# Side-chain recognition between a nanobody and a helix-turn-helix protein

The target was a helix-turn-helix domain-containing protein from Actinomycetota: MPARFVSIADVAETLSISSRQAYGLVTSGELPAIKVGKSWRIELTELEAYIQRQYADSQARVAAGDFGDEDER

The starting binder was a nanobody, numbered here sequentially along its chain: QVQLQESGGGLVQAGGSLRLSCAASGNISSIVLTGWYRQAPGKERELVASIFSSGGTYYADSVKGRFTISRDNAKNTVYLQMNSLKPEDTAVYYCAALVAYPSGDSEYLFRLKRYWGQGTQVTVSS

The predicted pose of the binder on its target:
């Protein structure tokens, strides 16, 4: 079964956060990902799970599809 | 491409109910999540409810217990059942879908894009 991956740039756009913030999620392990060469690849199922966890953790701040500052909670 | 068509809006008295529908067509197997948003005059668009491809759901605090999001996979349609409507619920309601599509020559690498419907007006009179 082929896995589906997205880039850090797609994560940043999807979550409405900076590339630096998206990179931090990946390197901290908060958003599970693999590194292939110099490129990070985020499995789409992991991104879905991350979004769902953030909704559960911060209902109002995540509500508009414009994530709040999760690092300051 | 994914196309979204909303229906079910209208005028209703406070305490009443409406059911919104968001019918999806096109490459629907690529949809990651679908959400309902609303925008009242002079306010920013806000997320009301979401349903994930996995079946998980989310509701804004302002609508919890009154609104229910659901999906009929056979019809490729997401519904928003709105009960106990209040004048504060008056807004244009939009459905949106987050879609994954191939990015290039790798069968494993995808891009993400959000698609929006045209919106449907909901007006709740006091």
């Amino acid at each position: 079964m082929p896995a589906r991956f997205v880039s850090i740039a797609d994560v940043a756009e999807t979550l409405s956060i900076s590339s630096r913030q998206a990179y931090g999620l990946v390197t901290s392990g908060e958003l599970p990902a693999i590194k292939v060469g110099k490129s990070w690849r985020i499995e789409l199922t992991e991104l879905e799970a991350y979004i769902q966890r953030q909704y559960a953790d911060s209902q109002a701040r995540v509500a508009a599809g414009d994530f709040g500052d999760e690092d300051e909670r | 491409q994914v196309q979204l068509q909303e229906s079910g809006g209208g005028l209703v008295q406070a305490g009443g109910s409406l059911r919104l529908s968001c019918a999806a067509s096109g490459n629907i197997s690529s949809i990651v999540l679908t959400g309902w948003y609303r925008q009242a005059p002079g306010k920013e668009r806000e997320l009301v409810a979401s349903i994930f491809s996995s079946g998980g759901t989310y509701y804004a605090d302002s609508v919890k217990g009154r609104f229910t999001i659901s999906r009929d996979n056979a019809k490729n349609t997401v519904y928003l059942q709105m009960n106990s409507l209040k004048p504060e619920d008056t807004a244009v309601y939009y459905c949106a879908a987050l879609v994954a599509y191939p990015s290039g020559d790798s069968e494993y690498l995808f891009r993400l894009k959000r698609y929006w419907g045209q919106g449907t007006q909901v007006t709740v009179s006091s």

All structures and binding outcomes described here were predicted by computer rather than measured.

## The CDR3 strand and its neighbours

The first mutant combined Ala100Met, Tyr108Met, Phe110Tyr and Arg111Lys in the binder's CDR3 loop. It underperformed the starting design in silico. Residues 108 and 110 kept their strand-like backbone hydrogen bonds with target Phe5, and Met100 rested more fully against target Arg4 and Leu44 than alanine had. However, the salt bridge from Arg111 to target Asp10 gave way to simple packing, and the binder shifted. No single mutation could be blamed, and the starting design remained the running best.

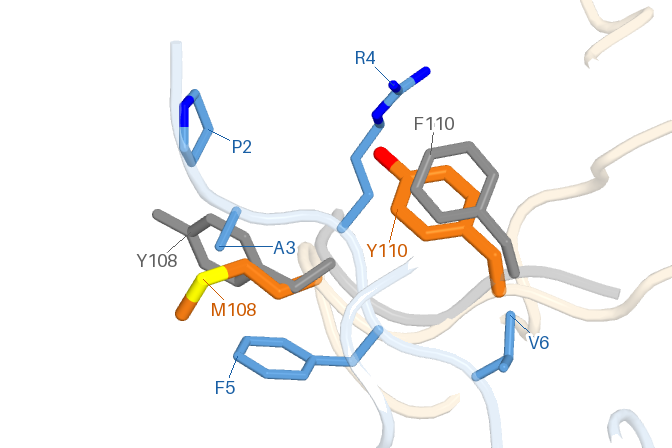
Phe110Tyr and Tyr108Met are shown beside target Pro2 to Val6, with old side chains in gray, new ones in orange and target residues in blue. In every panel, a dashed line is a polar contact in that particular model; some don't hold up in repeat predictions, and the text doesn't count them.

Phe110Leu, made alone, greatly reduced predicted binding. Phenylalanine had lain against target Arg4 while its backbone paired with target Phe5, but the leucine mutant could not be placed reliably. A flat ring can stack against arginine in a way that a branched aliphatic group cannot, which suggested that hydrophobicity alone was insufficient here.

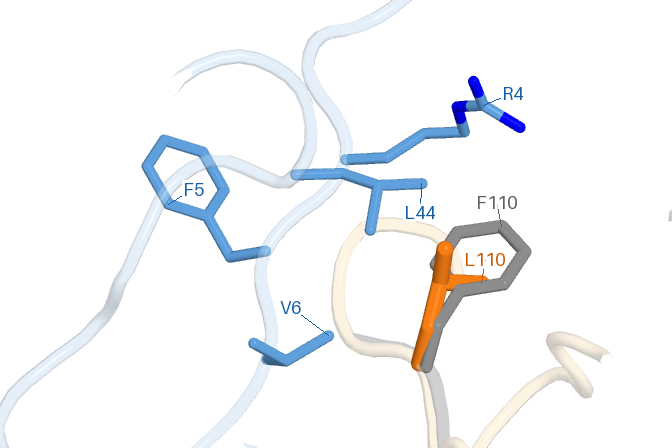
Phe110Leu is shown with target Arg4, Phe5, Val6 and Leu44.

A mutant carrying Ser29Ala in CDR1, Ser50Thr in CDR2, and Leu109Lys and Leu112Glu in CDR3 came out far behind in the prediction. It had no dependable bound arrangement. The serines had made little or no contact, whereas both leucines had touched target Val6, and Leu112 also met target Thr14 and Leu44. Putting charges on this largely nonpolar patch was the likeliest cause, particularly a glutamate so near target Asp10.

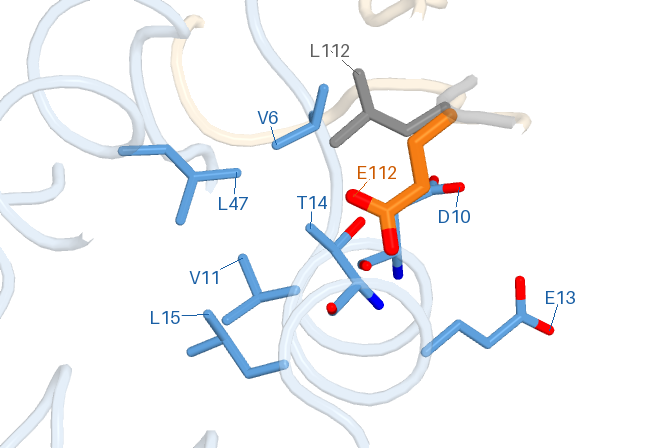
Leu112Glu is overlaid on the earlier design's pose, near target Val6, Asp10 and Thr14.

The single mutation Phe110Arg was expected to reduce affinity sharply. As with leucine, no convincing complex emerged. The ring that had covered target Arg4 was gone, and the positive charge replacing it may have added repulsion.

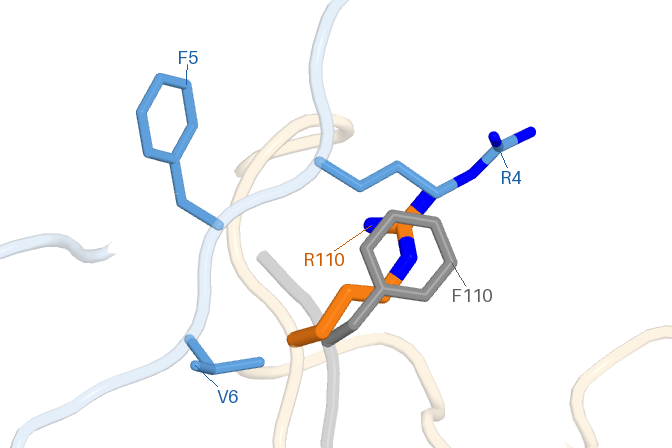
Phe110Arg is shown beside target Arg4, Phe5 and Val6.

## CDR1 and CDR3 against the target helices

With Val32Tyr in CDR1, predicted binding was improved. Valine had touched target Leu44 and Glu48. Tyrosine kept those contacts, reached target Leu47 and hydrogen-bonded to the backbone of Leu44 and Glu48, so the larger side chain appeared to fit this helix more completely. In CDR2, Ser50 gained a hydrogen bond to target Tyr55, while Phe52 lost contact with that tyrosine and Ser53 lost its bond to target Glu48. Val32Tyr was carried forward in the new running best.

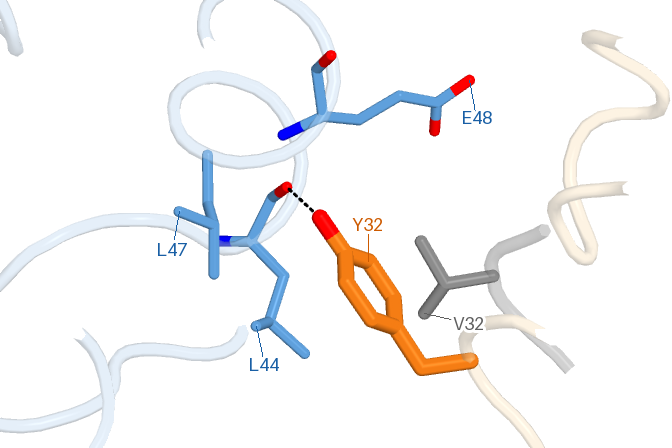
Val32Tyr is shown against target Leu44, Leu47 and Glu48.

On this background, Arg114Leu in CDR3 underperformed by a wide margin in silico. Arginine had hydrogen-bonded to the backbone of target Thr14 and leaned on target Phe67. Leucine made no lasting contact, the binder moved, and the bond from Ser50 to target Tyr55 disappeared. The position seemed to need the reach and hydrogen-bond donors of arginine.

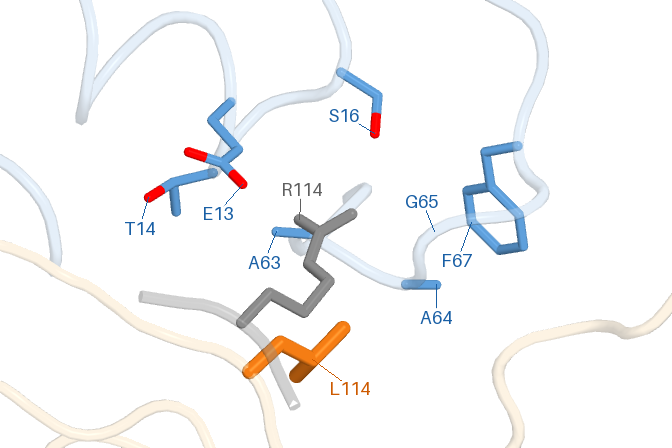
Arg114Leu is shown with target Glu13, Thr14, Ser16 and Phe67.

The combination of Leu33Phe, Tyr59Lys, Tyr108Asp and Leu112Tyr, spread over all three loops, was expected to reduce affinity greatly. The mutant could not be positioned with confidence. Previously, Leu33 had grazed target Tyr55, Tyr59 had formed a backbone hydrogen bond with target Gln59, and Tyr108 had rested on target Pro2. Tyrosine may have been too bulky for the place Leu112 occupied against target Val6 and Leu44, although the mutations were not separated.

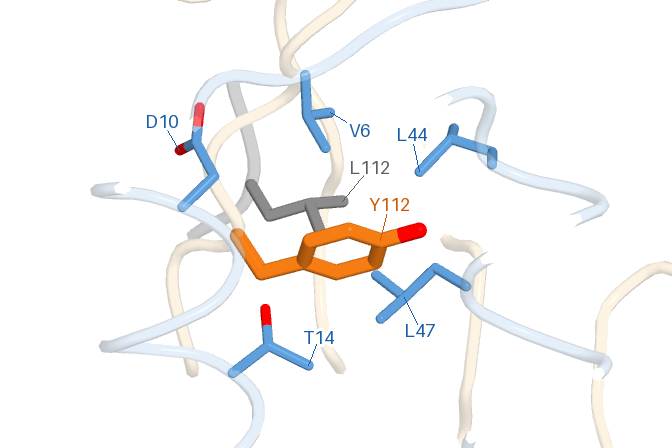
Leu112Tyr is overlaid on the earlier design's pose, among target Val6, Asp10, Thr14, Leu44 and Leu47.

## The CDR2 face and the contact with target Arg4

Gly56Ala, Thr57Pro and Tyr58Phe in CDR2, together with Phe110Met, came out behind in the prediction. The mutated residues kept their contacts, which therefore explained little: positions 56 and 57 still brushed target Gln52, Phe58 lay on target Tyr55 and Gln59, and Met110 lay on target Arg4. Binder Ser30 did lose a hydrogen bond to Arg4. Removal of the ring at 110 was a plausible but unproven contributor.

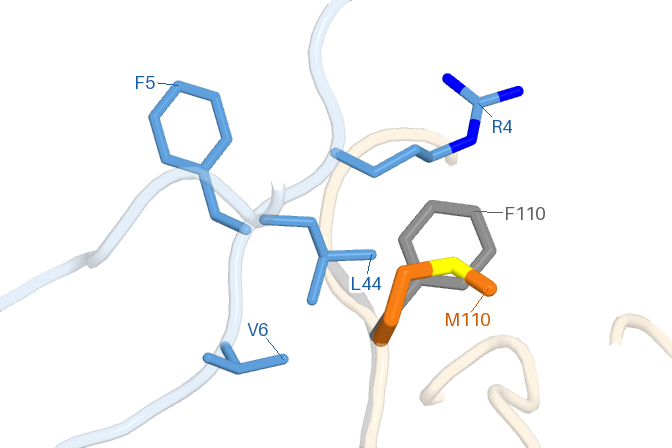
Phe110Met is shown with target Arg4, Phe5, Val6 and Leu44.

Phe110Tyr alone left predicted binding essentially unchanged. Tyrosine preserved both the packing against target Arg4 and the backbone pairing with target Phe5, consistent with a preference for an aromatic ring. Arg111 regained its salt bridge with target Asp10, while Tyr32 lost contact with target Leu47 and Ser50 lost its bond to target Tyr55. The running best stayed as it was.

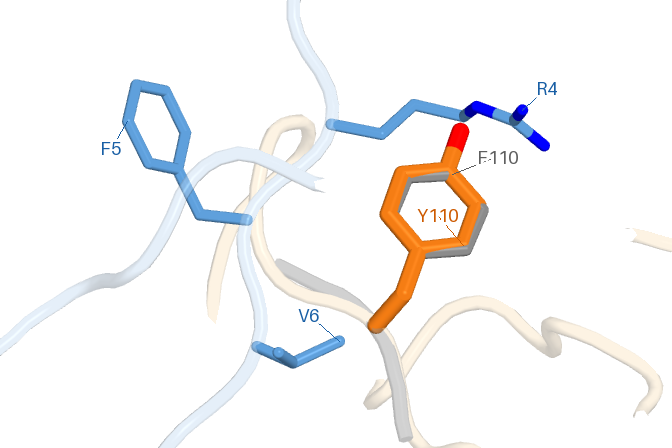
Phe110Tyr is shown beside target Arg4, Phe5 and Val6.

The Tyr58Asn mutant came out about level with the running best in the prediction. The shorter side chain still met target Tyr55 but no longer reached target Gln59. Leu112 gained packing against target Asp10, while Tyr32, Ser50 and Phe52 gave up contacts with target Glu48, Tyr55 and Gln52, respectively. A ring at 58 thus appeared dispensable, though this mutant was not kept.

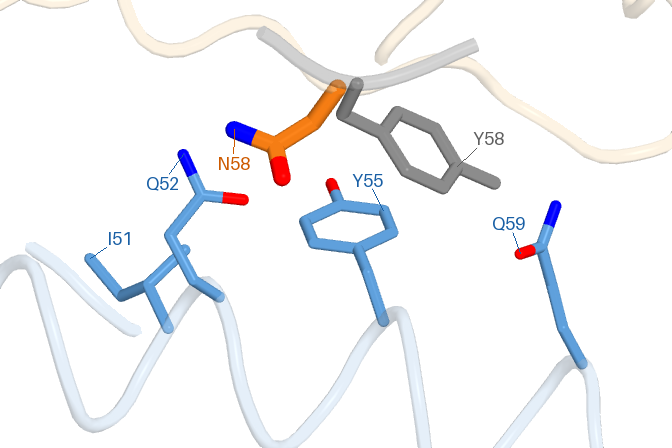
Tyr58Asn is shown with target Ile51, Gln52, Tyr55 and Gln59.

## The surface around target Leu44 and its polar rim

The next mutant joined Tyr32Trp with Tyr58Asn, Phe110Tyr and Arg111Thr. It outperformed the running best in silico. Tryptophan gave up tyrosine's hydrogen bonds but spanned more surface, touching target Thr14 as well as Leu44, Leu47 and Glu48. Asn58 hydrogen-bonded to target Gln52, and Tyr110 maintained the contacts of phenylalanine. Thr111 hydrogen-bonded to target Asp10, which Arg111 had only skimmed in the running best. Leu112 also settled against Asp10, while Ser50 lost its bond to target Tyr55.

Because the mutations at 58 and 110 had each been neutral alone, the gain plausibly came from Trp32, Thr111 or the combination. All four were carried forward.

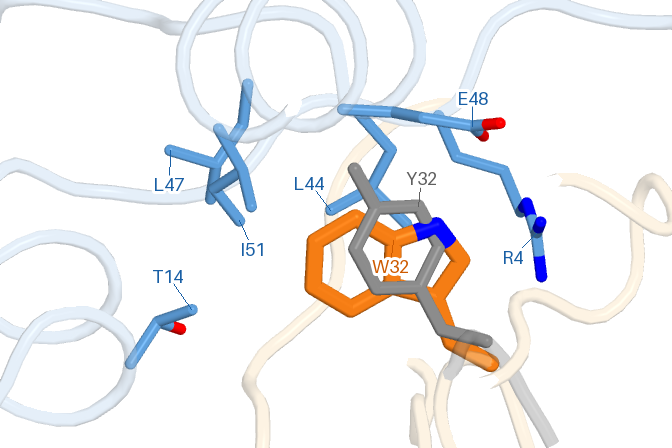
Tyr32Trp is shown among target Thr14, Leu44, Leu47 and Glu48.

After Trp32Phe, Ser53Gln, Ser54Asn and Arg114Asn were introduced together, predicted binding was greatly reduced. Phe32 fell short of target Thr14, and Asn54 lacked the hydrogen bond that serine had made to target Glu48. Asn114 lost arginine's salt bridge with target Glu13 and its bonds to the backbone of Glu13 and Thr14. The binder shifted and Asn58 lost its bond to target Gln52, and a new hydrogen bond from Gln53 to target Arg4 evidently did not compensate. The earlier Arg114Leu result made position 114 a likely contributor.

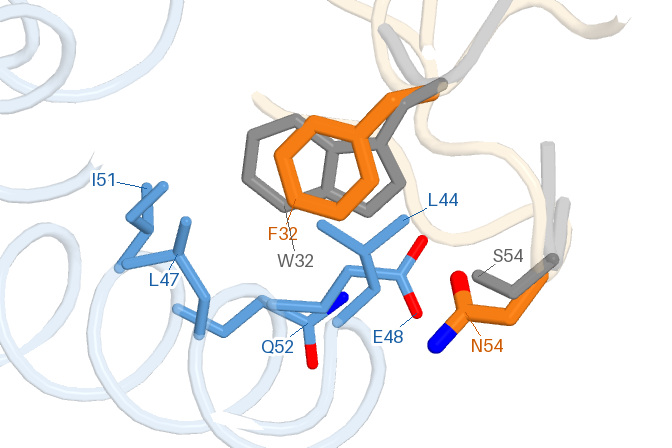
Trp32Phe and Ser54Asn are shown near target Leu44, Leu47, Glu48 and Gln52, with the old binder overlaid on the new pose.

Tyr59Met in CDR2 made no appreciable difference to predicted binding. Tyrosine had only lightly touched target Tyr55 and Gln59, and methionine made no persistent contact, so this side chain seemed peripheral. The mutation was not retained.

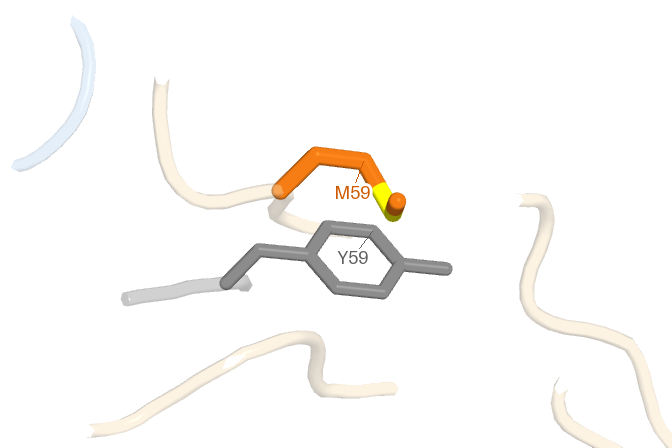
Tyr59Met is shown with no target residue close enough to be drawn.

A mutant with Phe52Ile, Ala100Arg, Glu107Asp and Arg114His fell far behind in the prediction. No reliable complex was obtained, so explanations rested on the old contacts. Phe52 had covered target Glu48, Ile51 and Gln52, and Arg114 had held target Glu13 and Thr14, so either loss could have mattered. An arginine at 100 might also have crowded or repelled target Arg4, whereas Glu107 had no stable contact to lose.

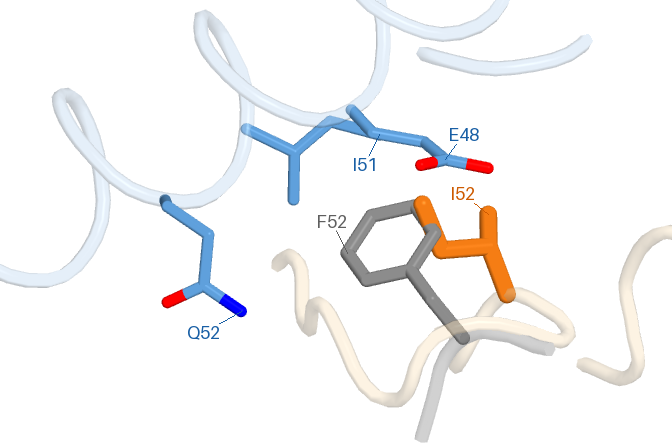
Phe52Ile is shown against target Glu48, Ile51 and Gln52.

## Aromatic contacts across the interface

Together, Phe52Asn, Leu98Thr, Leu109Val and Tyr110Arg were expected to reduce affinity severely. The binding geometry again became uncertain. The mutant lacked the rings at 52 and 110 and had shorter side chains where Leu98 had met target Thr14 and Leu109 had met target Arg41. Arginine at 110 had already been strongly disfavored alone and may have been enough to explain the result.

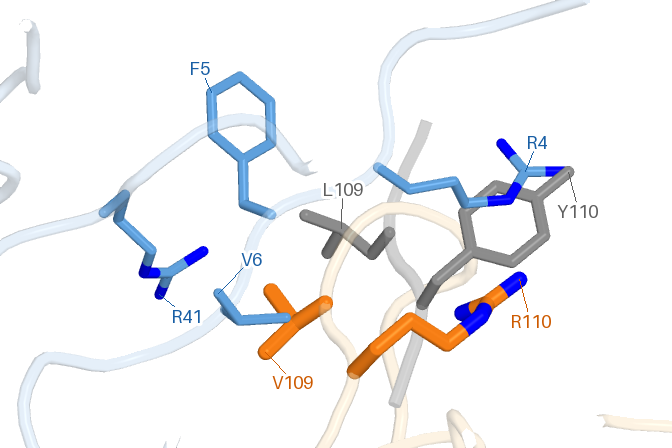
Tyr110Arg and Leu109Val are shown with target Arg4, Phe5, Val6 and Arg41.

Trp32Ile, as a single mutation, underperformed heavily in silico. Isoleucine retained contact with target Leu44 but not with Thr14, Leu47 or Glu48. This isolated the importance of position 32 and, with the earlier gain from valine to tyrosine, suggested that a broad aromatic surface suited the site better than a compact branched one.

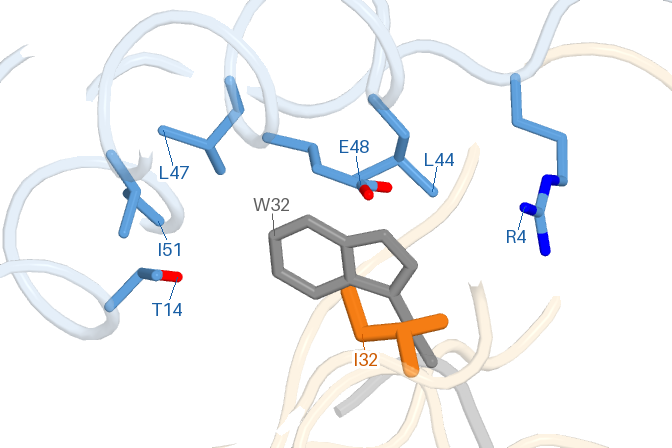
Trp32Ile is shown among target Thr14, Leu44, Leu47 and Glu48.

With Asn58Ser, Tyr108Lys, Tyr110Lys and Thr111Ser, predicted binding was much reduced. The backbone pairing with target Phe5 survived, but Lys108 lost tyrosine's contact with target Ala3, and Lys110 set a like charge against target Arg4. The serines did not reproduce the hydrogen bonds to target Gln52 and Asp10. Binder Thr57 gained a backbone hydrogen bond with Gln52, while binder Leu47 and Phe52 lost their packing against target Tyr55 and Gln52, respectively. Backbone pairing apparently could not make up for the altered side chains.

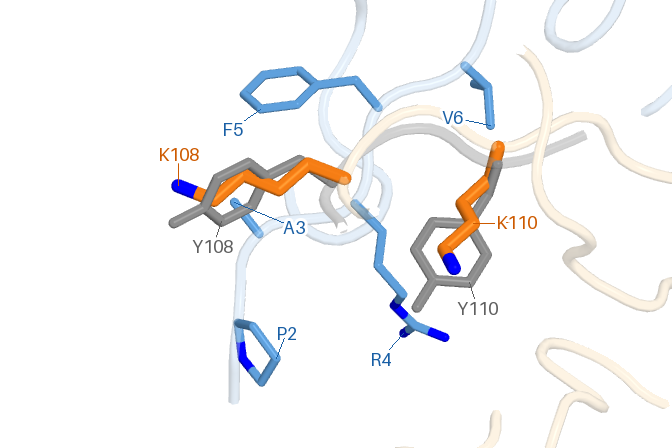
Tyr110Lys and Tyr108Lys are shown beside target Pro2 to Val6.

## The interface as a whole

The best design overall carried Val32Trp, Tyr58Asn, Phe110Tyr and Arg111Thr, and it came out far ahead of the starting nanobody in the prediction, with a confidently modelled interface.

Its sequence was: QVQLQESGGGLVQAGGSLRLSCAASGNISSIWLTGWYRQAPGKERELVASIFSSGGTNYADSVKGRFTISRDNAKNTVYLQMNSLKPEDTAVYYCAALVAYPSGDSEYLYTLKRYWGQGTQVTVSS

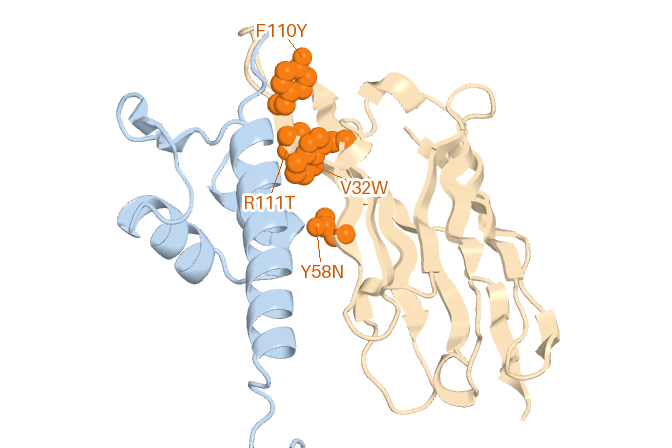
The whole final complex is shown with the target in pale blue, the binder in pale orange and the side chains that differ from the start as orange spheres.

The predictions favored a large aromatic residue at binder position 32, where tryptophan bridged target Thr14 and the helix bearing Leu44, Leu47 and Glu48. They also favored phenylalanine or tyrosine at 110 against target Arg4, within a CDR3 segment paired to the backbone of target Phe5, and arginine at 114 to reach target Glu13 and Thr14. Single mutations supported each of these preferences.

Evidence elsewhere came mainly from contacts and combined mutations and was less certain. It pointed to leucines at 98, 109 and 112, aromatic rings at 52 and 108, and hydrogen-bonding groups at 54, 58 and 111 for target Glu48, Gln52 and Asp10, although 58 accepted tyrosine or asparagine and 59 tolerated methionine. The predictions argued against compact branched side chains at 32, aliphatic or positively charged ones at 110, shorter replacements for arginine at 114 and, more tentatively, charge or added bulk at 112.